# A helical minibinder at the loops of a THAP4-like protein

A phenylalanine set in a loop, next to a proline and a threonine, marks this site on peroxynitrite isomerase THAP4-like isoform X1 from Deuterostomia. The target sequence, possibly one domain of the protein, was: MSTSSSSSVPIHDAVKCIEWLLGHWKSETSKGQFPTIETFTYQEEAVFSHVGQPMLNFSFNATHPETSKPLHRETGFLRINPGTNQAAYLAAQNFGLVELEEGTVEGTEINLESTTIGRMSFANDPCVTKIKRKFKLTAPDTLEQTVYMATTKTPELKEHLWVQYKR

The starting design was an 82-residue minibinder: MTEEEEIEEENRKDEQLLNQMEDDLQMFINMMKADGDDKLSPIEEKLIEKQTALVKRKAAATMKRARKRNGGKFHYNFFGQQ

Predicted complex (target, then binder):
């Protein structure tokens, strides 16, 4: 007999507009698009779930494609202000950064921009100063995430990461 | 725009490019060492070495162009090096 729990809790009305994110996503293509180095690849799993509150839980776990060694890890909540299309993204990253992003949901696209970034005192350079993020469902089983980043030394936002997931 | 203003703008562009090279390489290295483990596999070590060599070659070429433009005088402290 399976001991796995499945959520039978109804999704909250506020997050129905982002229910297309729910489930387990595995990267098919993921690229580090840092402007001055060769593009590199990694694998990533993204999981979105809920417990019936006006938010989704998420986790992103990247691994090295050849060694399976853990790389970037990020977790948090994606909230919707009930009765609106206003979104908030609350995240902690294993590199020692915590952040709040806000933005909007339009159809199957979510655009977010950082409002507050906190950094642990011993985090490595470079010092991140701004993040923008897009999630876009490009087909029923295909999700894209694009991350733009700025630092104190390079204060203009530049594309930093792009990932295409399948479910 | 005067010749001096054009030179100053090109110098600024080269400094921005060198800054970007440092950031990009450091972010890549941080990603490869995300678990705080200094023991890298041979594959990861070679990836870091390849990217580092590529970036250092690009930085050297940029600094060489900037020095030629400025009569042999252009200083940039790449990764805190002289």
């Amino acid at each position: 007999m399976s001991t796995s729990s499945s959520s039978s809790v109804p999704i909250h009305d506020a997050v129905k507009c982002i229910e297309w994110l729910l489930g387990h996503w595995k990267s098919e293509t993921s690229k580090g698009q840092f402007p001055t180095i060769e593009t590199f690849t990694y694998q990533e799993e993204a999981v979105f779930s809920h417990v019936g509150q006006p938010m989704l839980n998420f986790s992103f776990n990247a691994t090295h494609p050849e060694t399976s060694k853990p790389l970037h890890r990020e977790t948090g909540f994606l909230r919707i202000n009930p009765g609106t299309n206003q979104a908030a993204y609350l995240a902690a990253q294993n590199f020692g950064l915590v952040e709040l992003e806000e933005g909007t949901v339009e159809g199957t696209e979510i655009n977010l921009e950082s409002t507050t970034i906190g950094r642990m005192s011993f985090a490595n350079d470079p010092c991140v100063t701004k993040i923008k993020r897009k999630f876009k469902l490009t087909a029923p089983d295909t999700l894209e995430q694009t991350v733009y980043m700025a630092t104190t030394k390079t204060p203009e936002l530049k594309e930093h990461l792009w990932v295409q997931y399948k479910r | 725009m005067t010749e001096e203003e054009e030179i100053e703008e090109e110098n600024r562009k080269d400094e921005q490019l060198l800054n970007q090279m440092e950031d990009d390489l450091q972010m890549f290295i941080n990603m490869m060492k995300a678990d705080g483990d200094d023991k890298l596999s041979p594959i990861e070590e070679k990836l870091i070495e390849k990217q580092t060599a590529l970036v250092k070659r690009k930085a050297a070429a940029t600094m060489k162009r900037a020095r030629k433009r400025n009569g042999g005088k252009f200083h940039y402290n790449f990764f805190g090096q002289q």

All structures and binding effects described here were computed, and none was measured.

The binder's first helix lay against the target's Phe34, Thr36 and Pro126, while its second ran past the target's Glu38 and His64. Each design was compared with the parent sequence, meaning the best one up to that point.

## 1. A34V

A34V was predicted to leave binding essentially unchanged. Ala34, in the loop between the binder's helices, had rested on the target's Leu71 and Phe95. The branched valine kept only Leu71, so its extra bulk bought no new packing, and it was not retained.

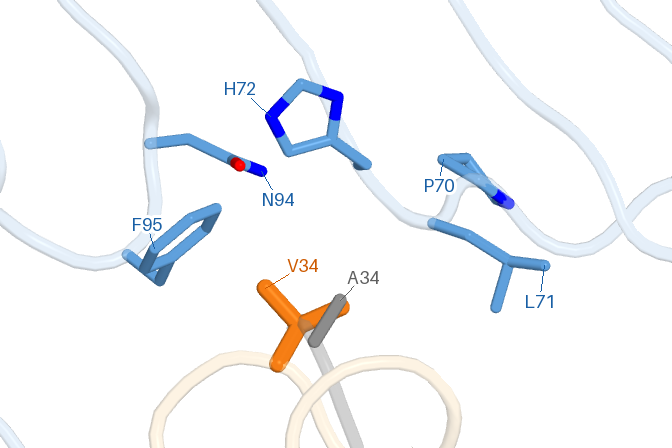
A34V beside the target's Leu71 and Phe95, with the old side chain gray, the new one orange and target residues blue. Dashes in these pictures mark polar contacts in a single prediction; a bond that most other predictions lack is treated as absent in the text.

## 2. D24L

D24L was computed to be unfavorable. Asp24, on the first helix, had packed against the target's Phe34 and hydrogen-bonded to both the side chain and backbone of its Thr36. Leucine preserved the packing but could make neither bond, which probably explains the setback. Aspartate stayed.

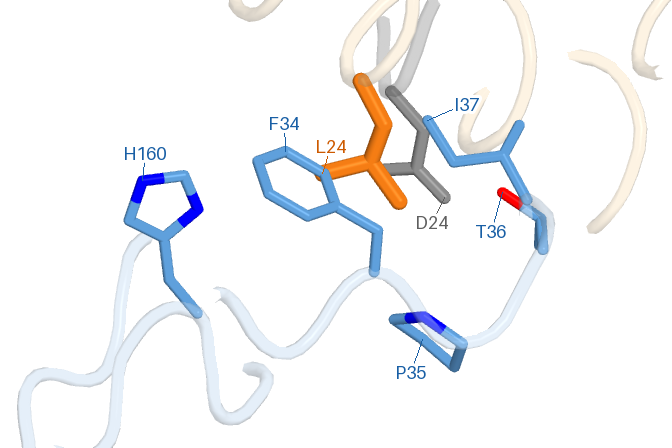
D24L with the target's Phe34, Pro35 and Thr36.

## 3. E44R + Q51L

E44R + Q51L was predicted to bind far worse and was discarded. On the second helix, Glu44 had hydrogen-bonded to the target's Thr67 and paired with its Lys69, while Gln51 bonded to the backbone of its Glu38. Charge reversal and loss of a polar amide could both have hurt, but the variant could not be placed reliably, so its contacts are unknown.

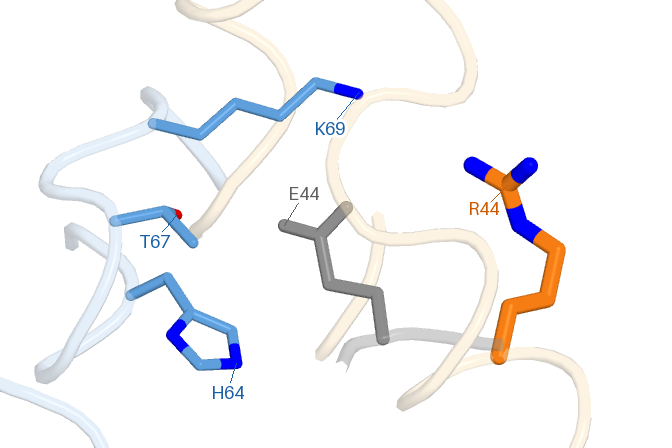
E44R, overlaid on the earlier design's pose, near the target's His64, Thr67 and Lys69.

## 4. D23N

D23N came out ahead in the prediction and became the parent sequence. Like aspartate, asparagine at this first-helix position hydrogen-bonded to the target's Thr151 and Thr154, and it also packed against the target's Lys153. The binder's Met27 and Met31 reached the target's Thr151 and His160, respectively, suggesting that the helix had settled a little differently.

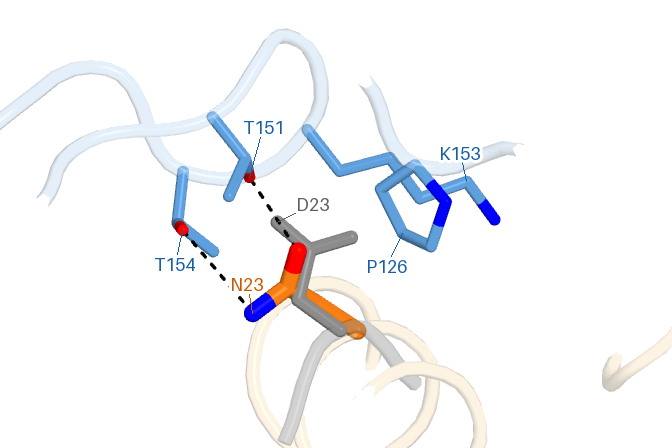
D23N among the target's Pro126, Thr151, Lys153 and Thr154.

## 5. Q20N

Q20N was predicted to weaken binding and was dropped. Gln20, on the first helix, had spanned the target's Pro35, Thr36 and Thr154. Asparagine, one methylene shorter, packed only on Thr154, although a backbone hydrogen bond to Thr36 appeared. The lost reach probably mattered.

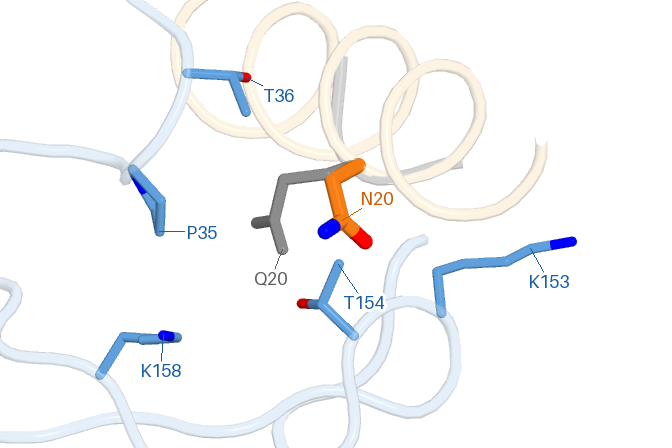
Q20N near the target's Pro35, Thr36 and Thr154.

## 6. E6K + K39P

E6K + K39P was predicted to bind better, and both mutations were carried forward. Neither position 6 in the first helix nor position 39 in the loop touched the target consistently in the parent sequence or the variant. Proline can stiffen a loop, but the contacts did not explain the gain, and neither mutation can be credited alone.

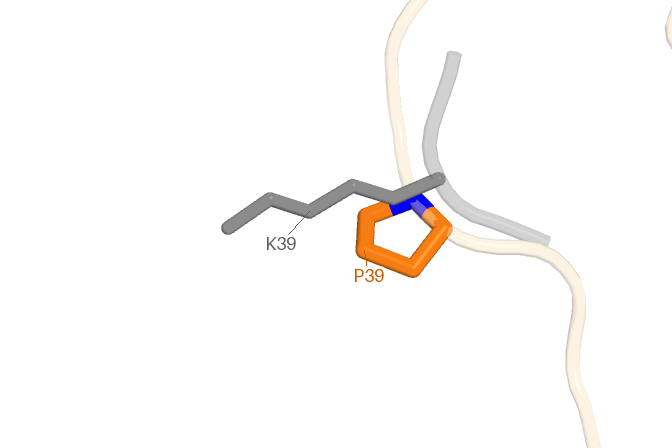
K39P, with no target residue close enough to be drawn.

## 7. A34G

With A34G, the design came out behind in the prediction. Glycine only grazed the target's Pro70, Leu71 and Phe95, and the binder's neighboring Asp35 lost its hydrogen bond to the target's Asn124. Since valine had been tolerated, this loop position seemed to need at least a small nonpolar side chain. Alanine was kept.

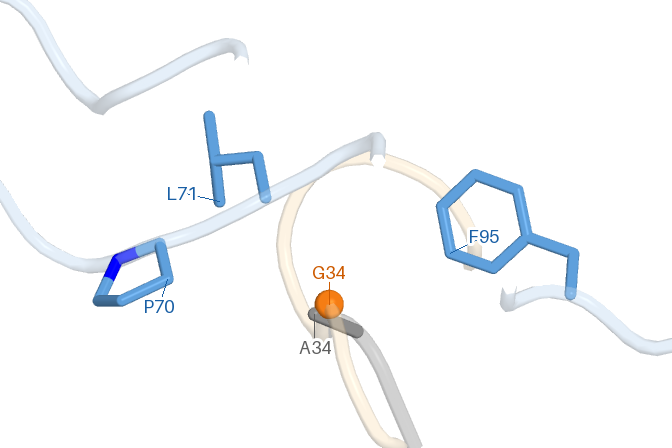
A34G facing the target's Pro70, Leu71 and Phe95.

## 8. E22Y + Q51E

E22Y + Q51E was computed to be strongly unfavorable and was set aside. Tyrosine on the first helix gave up Glu22's salt bridge to the target's Lys153 without finding a stable partner. Glutamate at binder position 51 lost the hydrogen bond to the target's Glu38 backbone and most of its packing. A carboxylate cannot donate that bond and may have been repelled by Glu38, though the two mutations were not separated.

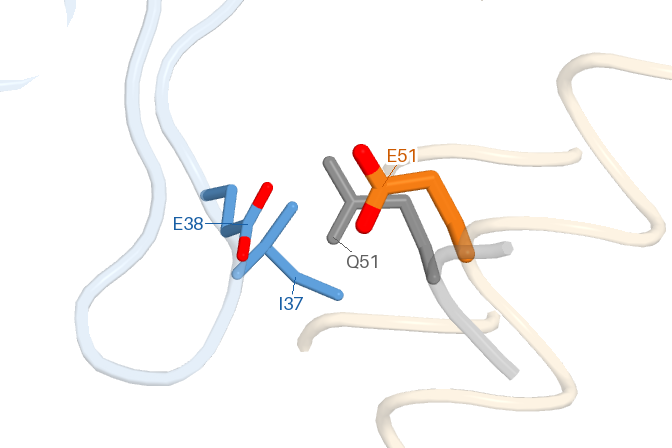
Q51E beside the target's Ile37 and Glu38.

## 9. L47Q

L47Q was predicted to strengthen binding and entered the parent sequence. Leu47, on the second helix, had only brushed the target's His64, whereas glutamine hydrogen-bonded to it. The binder's Glu44 also engaged the target's His64 and Thr67, while losing its salt bridge to Lys69. An amide appeared to suit this polar patch better than a hydrocarbon.

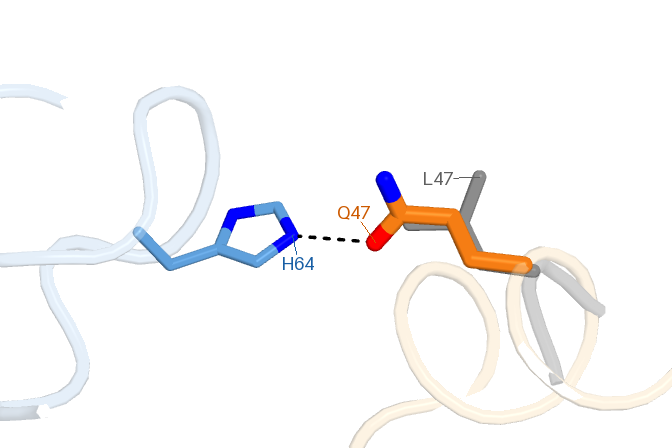
L47Q next to the target's His64.

## 10. N23D

The reversion N23D made no appreciable difference to predicted binding, so asparagine remained. Aspartate kept the hydrogen bonds to the target's Thr151 and Thr154 but no longer packed on its Lys153. Asparagine's earlier advantage therefore seemed to depend on the surrounding sequence.

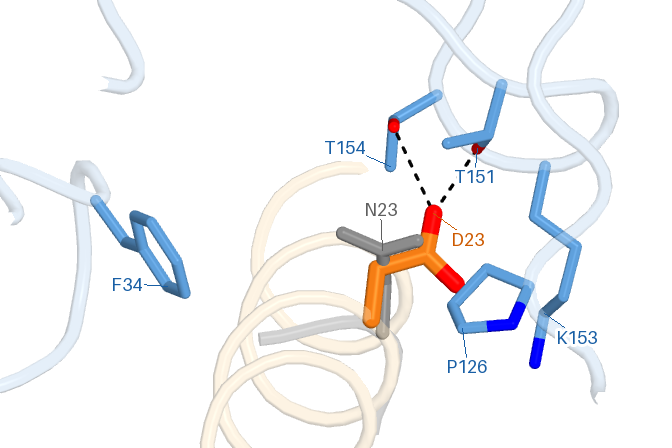
N23D with the target's Pro126, Thr151, Lys153 and Thr154.

## 11. Y76L

Y76L came out level in the prediction and was not adopted. Tyr76, in a loop near the binder's C-terminus, had made only glancing contact with the target's Lys153, and leucine made no lasting contact. There was apparently little to lose here.

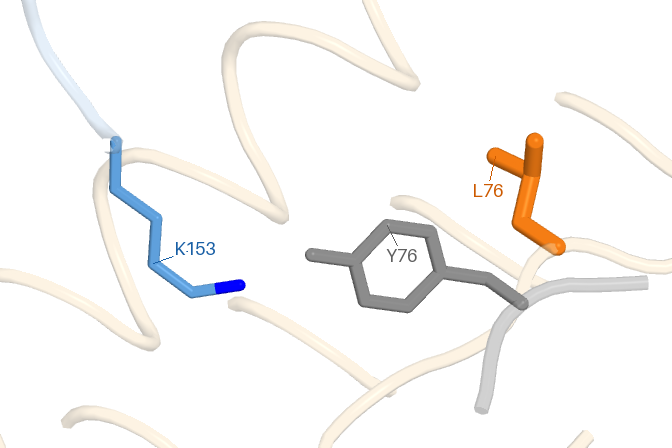
Y76L near the target's Lys153.

## 12. E22W

E22W was computed to be neutral, and glutamate stayed. Tryptophan exchanged the salt bridge to the target's Lys153 for packing across its Asp125, Pro126 and Lys153. The broad ring may have compensated for the missing charge pair, which was evidently dispensable.

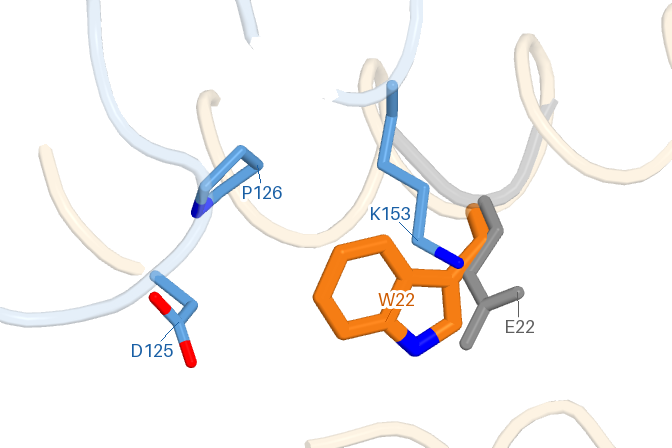
E22W against the target's Asp125, Pro126 and Lys153.

## 13. M21A + D35G

M21A + D35G was predicted to bind worse and went no further. On the first helix, alanine still touched the target's Thr36, as Met21 had. In the binder's loop, glycine lost Asp35's hydrogen bond to the target's Asn124. That loss and added flexibility were plausible causes, but the smaller side chain at position 21 may also have contributed.

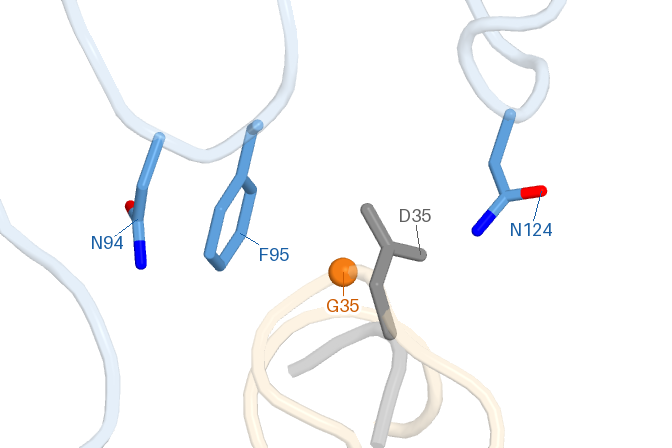
D35G near the target's Asn94, Phe95 and Asn124.

## 14. Q20R + K33E

Q20R + K33E fell behind in the prediction, leaving the parent sequence in place. Arginine kept Gln20's packing and added a hydrogen bond to the target's Thr154. Glu33, at the end of the first helix, kept Lys33's backbone bond to the target's Lys69. These contacts did not explain the decline, although the binder's Asn23, Met31 and Met32 each lost some packing.

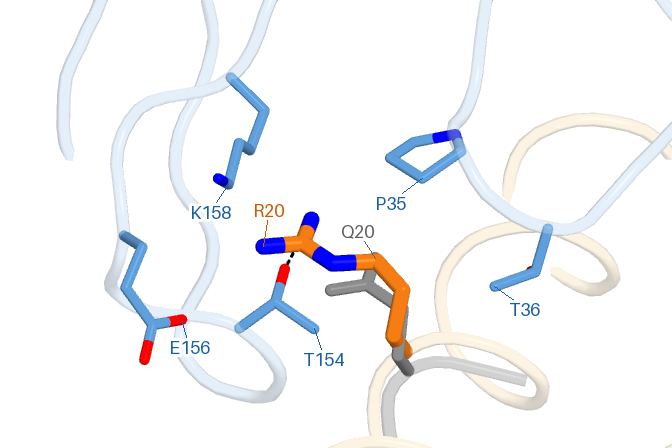
Q20R among the target's Pro35, Thr36 and Thr154.

## 15. L25V + K50F

For L25V + K50F, predicted binding was about the same, and neither mutation was kept. Position 25 on the first helix merely skimmed the target's Ile37 with either side chain. On the second helix, phenylalanine replaced Lys50's salt bridge to the target's Glu38 with packing, suggesting that this charge pair was not essential.

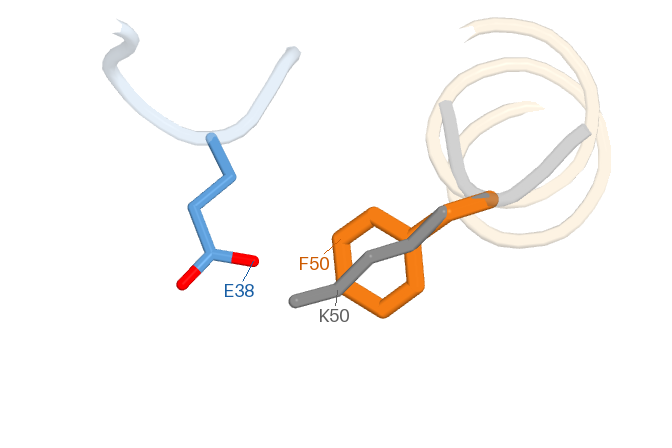
K50F beside the target's Glu38.

## 16. I43L

I43L neither strengthened nor weakened predicted binding noticeably, and isoleucine was retained. On the second helix, Ile43 had packed against the target's Glu66 and Thr67, while leucine touched only Glu66. This position seemed to tolerate either shape.

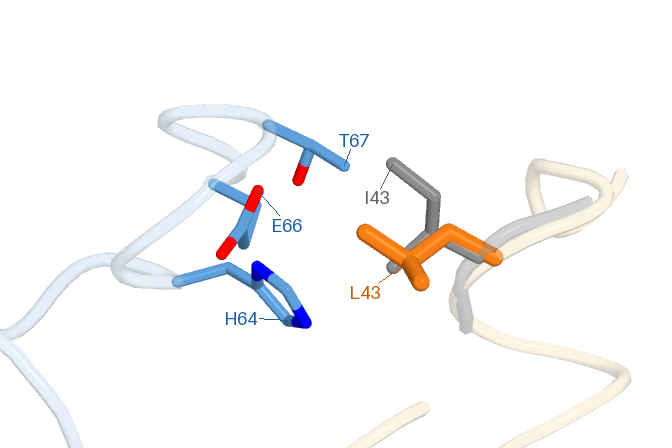
I43L near the target's His64, Glu66 and Thr67.

## What the target asks of a binder

The best sequence was design 9, carrying E6K + D23N + K39P + L47Q. It was predicted to bind far better than the starting design, with a confidently modelled interface: MTEEEKIEEENRKDEQLLNQMENDLQMFINMMKADGDDPLSPIEEKQIEKQTALVKRKAAATMKRARKRNGGKFHYNFFGQQ

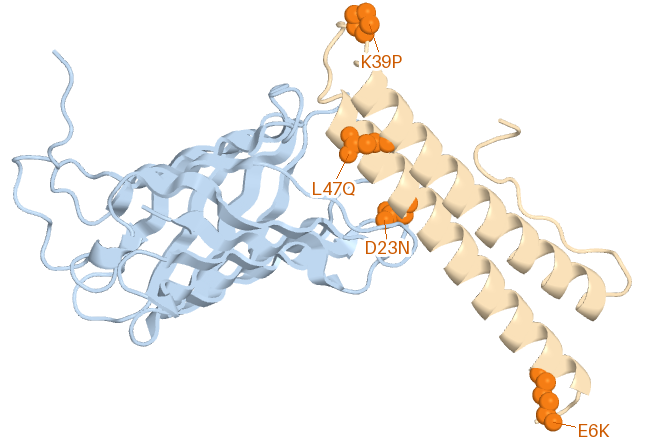
The final complex, with the target pale blue, the binder pale orange and side chains differing from the start shown as orange spheres.

The predictions favored a nonpolar center surrounded by well-placed hydrogen bonds. The binder's Met27, Phe28 and Met31 covered the target's Phe34, Ile37 and Phe40 between them, although these binder positions were never varied. Around them, the favored choices were aspartate at position 24 for the target's Thr36, asparagine or aspartate at 23 for its Thr151 and Thr154, and glutamine at 47 for its His64. Position 20 suited a side chain with glutamine's reach, and position 34 a small nonpolar one.

The predictions argued against leucine at binder position 24, asparagine at 20 and glycine at 34. They also supported keeping the binder's Asp35, Glu44 and especially Gln51, whose replacement featured in both of the largest losses, though these residues were only changed in paired mutations. The salt bridges from binder positions 22 and 50 appeared more negotiable, since aromatic packing could replace either at little predicted cost.